Interviewer: An exposed tyrosine stands out on one strand of this site. Whose is it?

Designer: It belongs to the target, a ubiquitin-like domain-containing protein from Myrtoideae. The binder is an antibody Fv. Every structure and effect on binding discussed here comes from computation, with no experiment behind it.

Interviewer: The target sequence is: MAAPITSIGTERIDVRVRGQDDRILYFKINRTARLSRLFNIYCERRQLDVQTVQFLYEGNRITGNQTPQALGLEDGAELCAFVHQTGGGRQQHGHPISR

The starting antibody is: VH: QVQLVQSGAEVKKPGSSVKVSCKASGGSFSSYTIGWVRQAPGQGLEWVGSVFPAFGVTNYARKFQGRVTITADKSSNIAYMELTSLRFEDTAVYYCARGHDDDNDDVAYMKHYYIDVWGQGTTVTVSS VL: QSALTQPPSASGSPGQSVTISCTGTYNDDGYISYESWYQQHAGKVPKLMIFEDNKRPSGVPDRFSGSKSGNTASLTVSGLQAEDEADYYCSSDGDLPNARVFGGGTKLTVL

How do they meet?

Designer: Numbering runs sequentially along each chain. Heavy-chain CDR-H2 covers that tyrosine, target Tyr26. CDR-H3 pairs with the backbone from Tyr26 to Asn30 and reaches a helix bearing Arg37 and Arg45, while light-chain CDR-L1 lies beside Arg45.

Interviewer: Light-chain Ile32, in CDR-L1, rests against target Arg45. What does Ile32Pro do?

Designer: Predicted binding is much stronger, and this variant becomes the incumbent. Proline only grazes Arg45, and the pose shifts. Heavy-chain Val57 meets target Tyr26 and light-chain Tyr31 meets Glu44, while light-chain Asp28 loses its salt bridge to Arg23 and Tyr34 leaves Arg45. Proline restricts the backbone, so the benefit may come from loop shape.

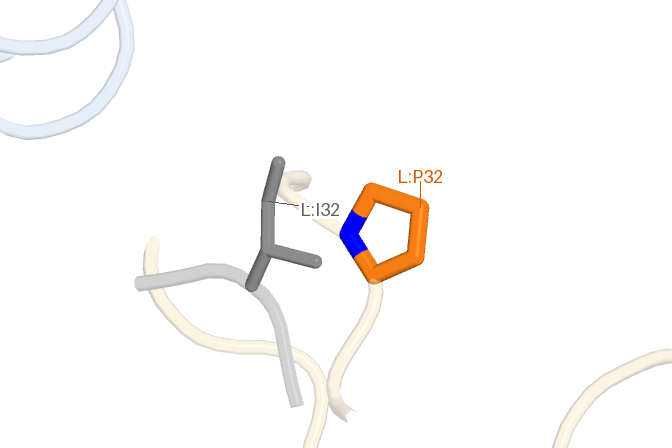
Light-chain Ile32Pro, overlaid on the new pose, has the old side chain in gray and the new in orange; target residues, blue in close-ups, are too distant to appear. The close-ups each come from a single predicted structure, whose polar contacts are dashed; a bond that most other predictions lack is treated as absent in the text.

Interviewer: Heavy-chain Phe52 lies against target Tyr26, and heavy-chain Lys111 sits near the like-charged Arg45. What about Phe52Gly with Lys111Ser?

Designer: The pair scores far below the incumbent, and no reliable pose emerges. Removing an aromatic partner from Tyr26 is a plausible cause, but neither mutation is tested alone.

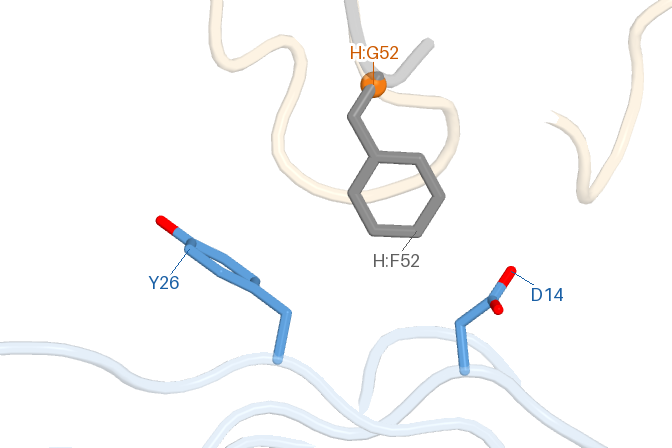
Heavy-chain Phe52Gly is overlaid on the earlier pose, with target Asp14 and Tyr26.

Interviewer: In CDR-H3, heavy-chain Tyr109 touches target Leu25, Phe27 and Arg45. How does Tyr109Asp fare?

Designer: The predicted effect is positive, so it is carried forward. Aspartate gives up Leu25 but keeps the other contacts and forms a salt bridge with Arg45. Heavy-chain Lys111 now leans on that arginine too. Pairing the charge seems worth more here than a large ring.

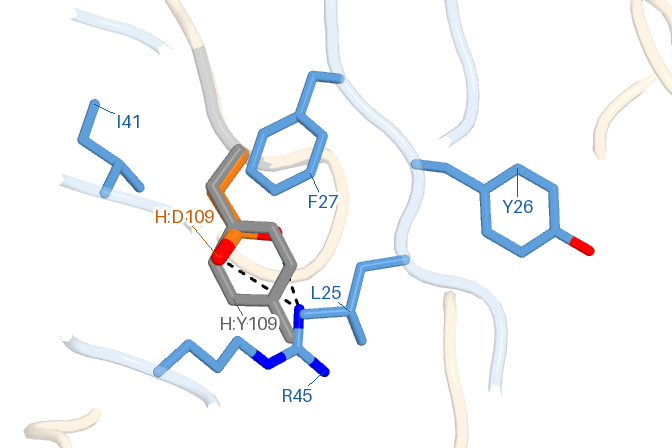
Heavy-chain Tyr109Asp appears with target Leu25, Tyr26, Phe27, Ile41 and Arg45.

Interviewer: Heavy-chain Phe55, in CDR-H2, spans target Asp14, Val15, Arg16, Tyr26 and Gly76. What happens with Phe55Asn?

Designer: Predicted binding is far weaker, and the complex can't be placed with confidence. A small polar amide probably cannot cover the broad patch that the flat ring lies across.

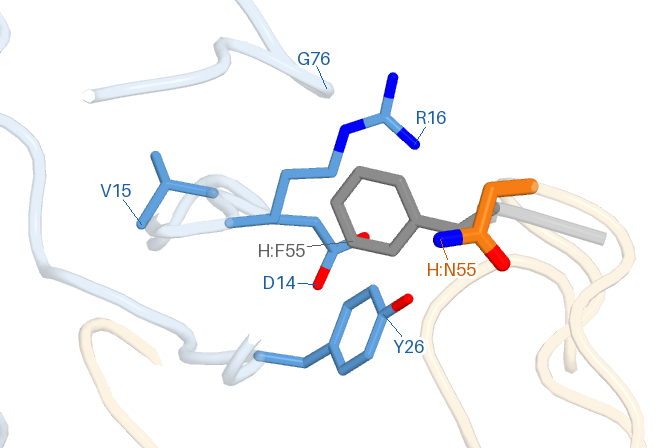
Heavy-chain Phe55Asn is overlaid on the earlier pose, with target Asp14, Val15, Arg16, Tyr26 and Gly76.

Interviewer: Heavy-chain Asp106, in CDR-H3, pairs backbones with target Asn30, touches Ala33 and makes a salt bridge to Arg37. And Asp106His?

Designer: It falls far below the incumbent, again without a trustworthy pose. Histidine is bulkier and lacks the negative charge, and either difference could unsettle the loop beside Arg37.

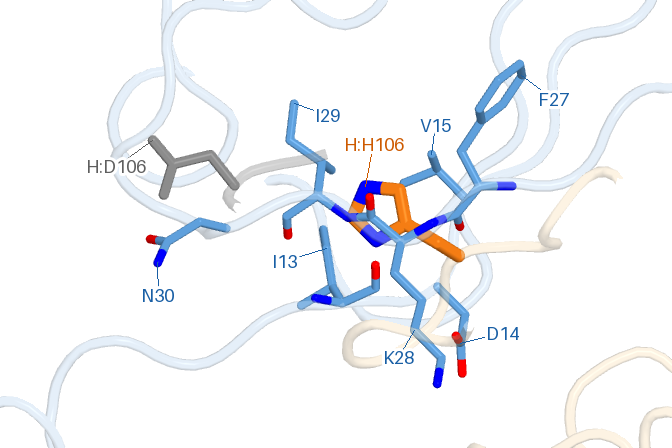
Heavy-chain Asp106His is overlaid on the earlier pose, with target Ile13 to Val15 and Phe27 to Asn30.

Interviewer: What about heavy-chain Asp106Glu, with a longer acid at that spot beside Asn30, Ala33 and Arg37?

Designer: The predicted effect is strongly negative. The backbone bond and salt bridge both survive, but packing against Asn30 goes. Elsewhere, heavy-chain Ser31 loses a hydrogen bond to target Asp14, and Lys111 comes off Arg45. Charge alone seems insufficient, and the extra methylene may displace the loop.

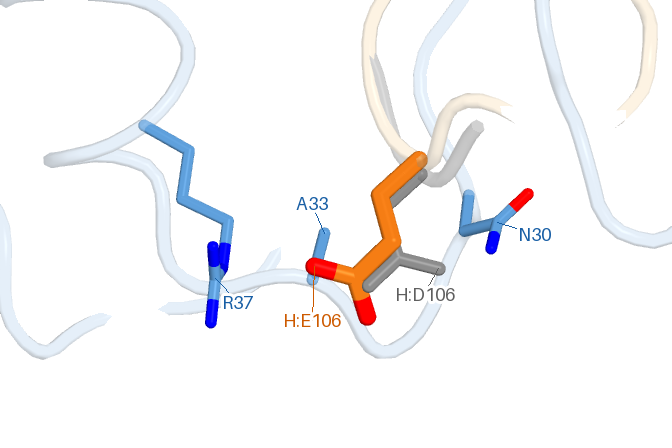
Heavy-chain Asp106Glu is shown with target Asn30, Ala33 and Arg37.

Interviewer: Heavy-chain Lys111 lies against target Arg45, although both are positive. What does Lys111Arg give?

Designer: Weaker predicted binding, so lysine stays. The new arginine makes no lasting contact with the target. Its broader charged group may be harder to accommodate next to another arginine.

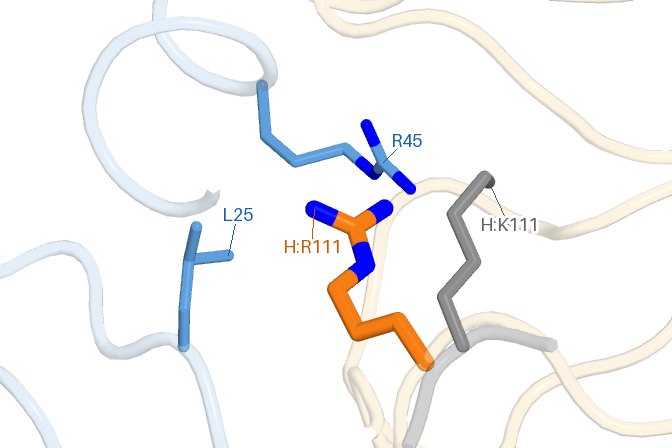
Heavy-chain Lys111Arg is shown with target Leu25 and Arg45.

Interviewer: Heavy-chain Asn104, in CDR-H3, has no consistent target contact. How does Asn104Gly compare?

Designer: It scores above the incumbent and replaces it. Glycine makes no steady contact either, but heavy-chain Val107 gains target Phe27, heavy-chain Met110 gains Asp14, and light-chain Pro32 settles on Arg45. Heavy-chain Ser31 loses its bond to Asp14, and Lys111 moves away from Arg45, easing the proximity of like charges. Glycine's backbone freedom may let the loop seat better.

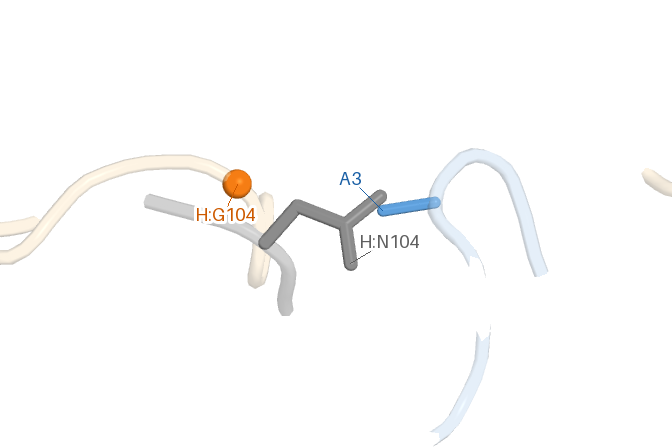
Heavy-chain Asn104Gly is shown with target Ala3.

Interviewer: Light-chain Gly30, in CDR-L1, just brushes target Gln47. What comes of Gly30Asp?

Designer: Predicted binding becomes much weaker. Aspartate forms a hydrogen bond to Gln47, but light-chain Pro32 loses Arg45. A side chain here may disturb a loop shape that glycine permits, at a cost the new bond doesn't repay.

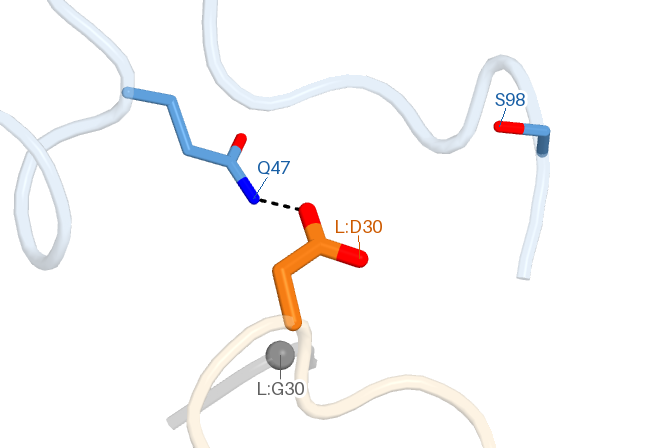
Light-chain Gly30Asp appears with target Gln47 and Ser98.

Interviewer: Over in CDR-L3, light-chain Pro97 contacts target Tyr26. What about Pro97Val?

Designer: That variant scores well below the incumbent, a large drop. Valine still reaches Tyr26, yet heavy-chain Val107 loses target Phe27, heavy-chain Met110 loses Asp14, and light-chain Tyr31 loses Leu25. Those scattered losses suggest that proline helps position the neighbouring loops.

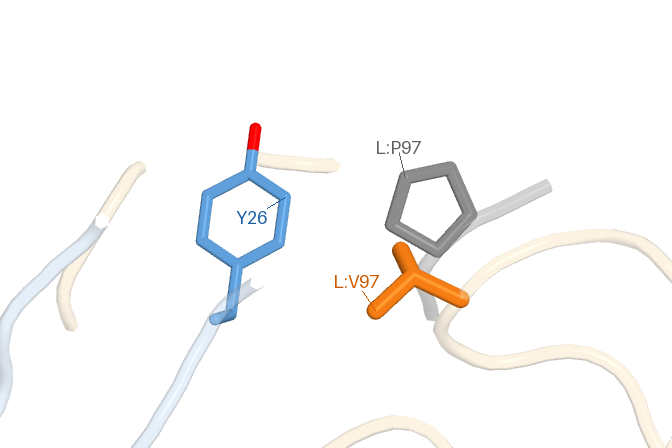
Light-chain Pro97Val is shown with target Tyr26.

Interviewer: Its neighbour, light-chain Leu96, has no stable contact with the target. And Leu96Ser?

Designer: The predicted effect is negative and large. Serine also stays clear, and the only contact change is that heavy-chain Phe52 gains target Asp14. That doesn't explain the result, though leucine might support the antibody's own loops.

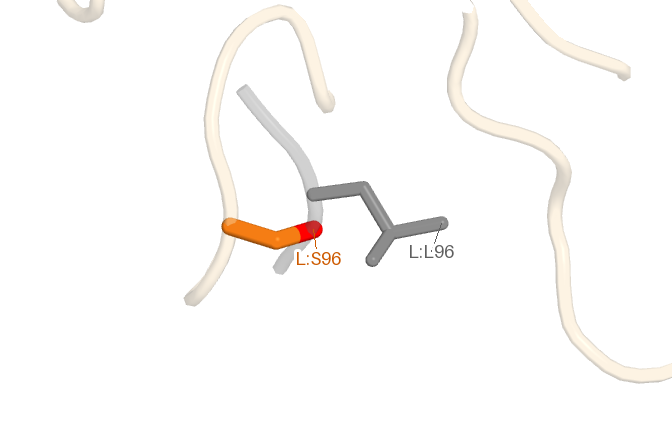
Light-chain Leu96Ser is shown with no target residue near enough to draw.

Interviewer: Heavy-chain Asp106 still holds target Asn30 through its backbone, touches Ala33 and pairs with Arg37. What does Asp106Ser do?

Designer: Predicted binding is much weaker. Serine keeps the backbone bond and nestles against Asn30, but it loses Ala33, and the salt bridge becomes a simple hydrogen bond. Taken with histidine and glutamate, this suggests the position needs both aspartate's charge and its short reach.

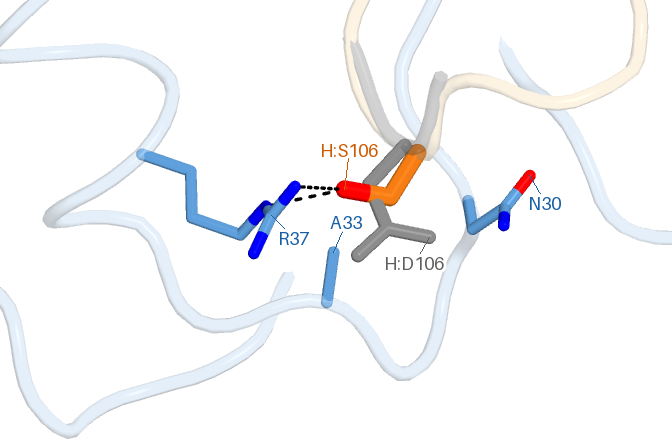
Heavy-chain Asp106Ser is shown with target Asn30, Ala33 and Arg37.

Interviewer: Light-chain Pro32 now sits against target Arg45. How does Pro32Leu fare?

Designer: Far below the incumbent. Leucine's backbone forms a hydrogen bond to Arg45, and light-chain Tyr34 returns to that arginine, so a shortage of contacts is not the explanation. Both isoleucine and leucine trail proline, which fits the idea that its constraint on the loop matters.

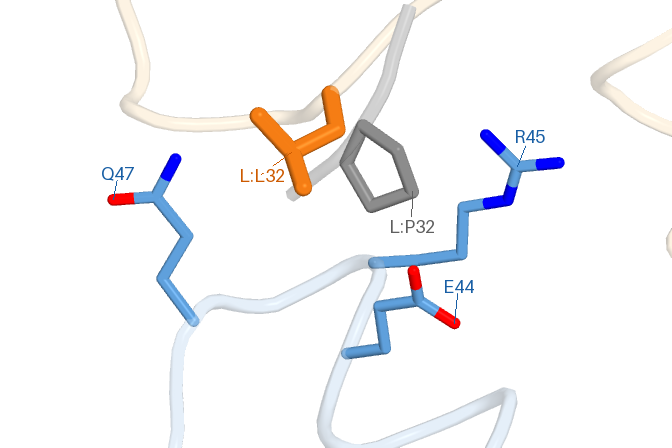
Light-chain Pro32Leu is overlaid on the new pose, with target Glu44, Arg45 and Gln47.

Interviewer: Light-chain Gly30 skims target Gln47, and light-chain Tyr31 lies against Leu25 and Arg45. What if Gly30Asp comes together with Tyr31Gly?

Designer: The predicted effect is negative, though less so than for Gly30Asp alone. Aspartate now makes salt bridges to target Arg23 and Arg45, while the new glycine has no steady contact. Heavy-chain Val107 loses Phe27, and light-chain Pro32 loses Arg45. Removing the ring may free aspartate to reach the arginines, but the lost packing apparently outweighs that.

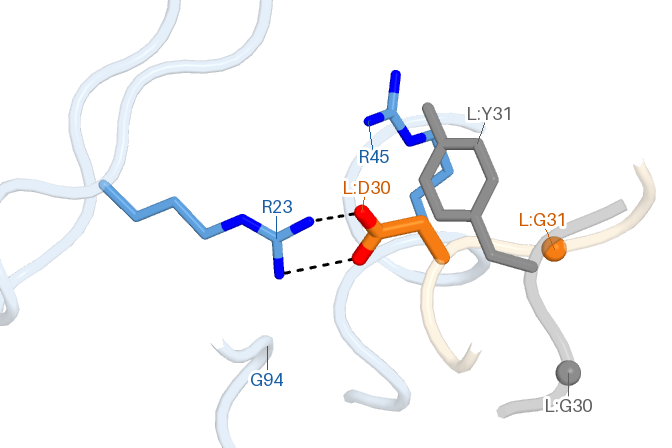
Light-chain Gly30Asp and Tyr31Gly are overlaid on the new pose, with target Arg23, Arg45 and Gly94.

Interviewer: Heavy-chain Asp109 touches target Phe27 and forms a salt bridge with Arg45. What follows from Asp109Met?

Designer: Much weaker predicted binding. Methionine contacts Leu25, Phe27 and Arg45, as tyrosine did, but cannot make the salt bridge. Heavy-chain Val107 also loses Phe27, heavy-chain Met110 loses Asp14, and light-chain Pro32 loses Arg45. Both neutral residues trail aspartate, pointing to charge pairing as the advantage.

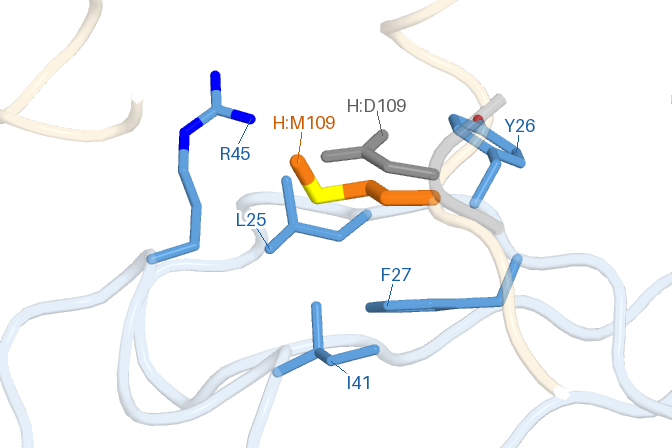
Heavy-chain Asp109Met appears with target Leu25, Tyr26, Phe27, Ile41 and Arg45.

Interviewer: Heavy-chain Val57, in CDR-H2, touches target Tyr26. Heavy-chain Asp101, in CDR-H3, has a salt bridge to Arg12 and rests on Lys28. What about Val57Ile with Asp101Val?

Designer: Together they score above the incumbent and are kept. Isoleucine stays on Tyr26. Valine remains against Lys28 and, with the salt bridge gone, bonds to Arg12 through its backbone. Isoleucine may cover the ring better, or valine may suit the lysine's hydrocarbon stem, but their contributions can't be separated.

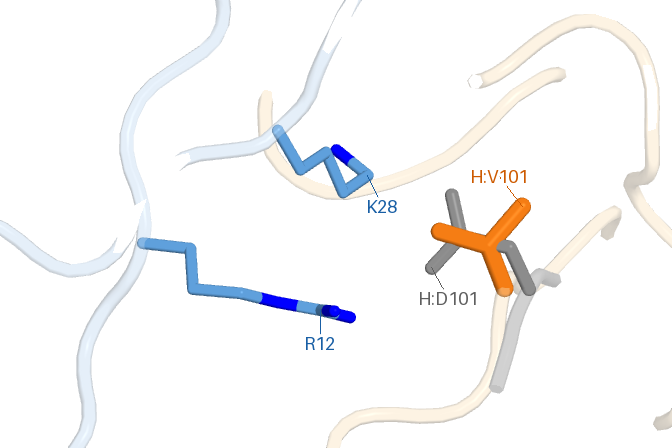
Heavy-chain Asp101Val is shown with target Arg12 and Lys28.

Interviewer: Which design comes out best overall?

Designer: That one, combining light-chain Ile32Pro with heavy-chain Val57Ile, Asp101Val, Asn104Gly and Tyr109Asp. Its predicted binding is far stronger than the starting antibody's, and its modelled interface is confident.

Its sequence is: VH: QVQLVQSGAEVKKPGSSVKVSCKASGGSFSSYTIGWVRQAPGQGLEWVGSVFPAFGITNYARKFQGRVTITADKSSNIAYMELTSLRFEDTAVYYCARGHVDDGDDVADMKHYYIDVWGQGTTVTVSS VL: QSALTQPPSASGSPGQSVTISCTGTYNDDGYPSYESWYQQHAGKVPKLMIFEDNKRPSGVPDRFSGSKSGNTASLTVSGLQAEDEADYYCSSDGDLPNARVFGGGTKLTVL

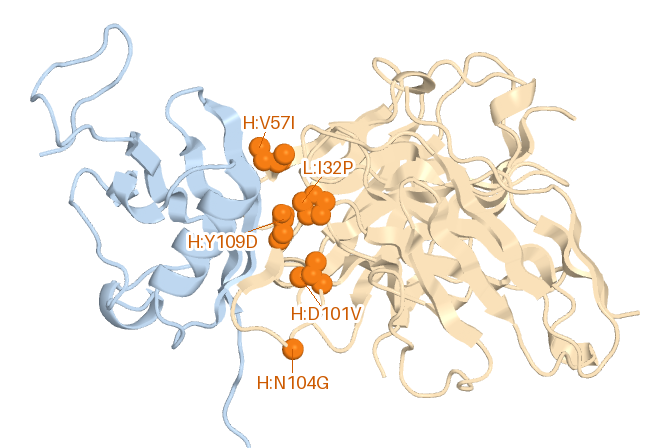
The final complex has the target in pale blue, the binder in pale orange and the side chains that differ from the start as orange spheres.

Interviewer: So what does this target want from a binder?

Designer: The predictions favor aromatic and hydrophobic cover around target Tyr26, from heavy-chain Phe55 with Phe52 and Ile57 alongside. They favor short acids facing the helix: heavy-chain Asp106 for Arg37, and Asp109 for Arg45. Heavy-chain Val107 and Met110 supply packing around target Phe27, and the CDR-H3 backbone pairs with Tyr26, Lys28 and Asn30, although those contacts aren't tested directly.

Loop shape appears to matter as well. The predictions prefer glycine at heavy-chain 104 and light-chain 30, proline at light-chain 32 and 97, and leucine at light-chain 96. They argue against stripping rings from the Tyr26 patch, lengthening or neutralizing heavy-chain Asp106, putting a neutral residue at heavy-chain 109 or arginine at 111, and adding polar contacts in CDR-L1 at the expense of existing packing.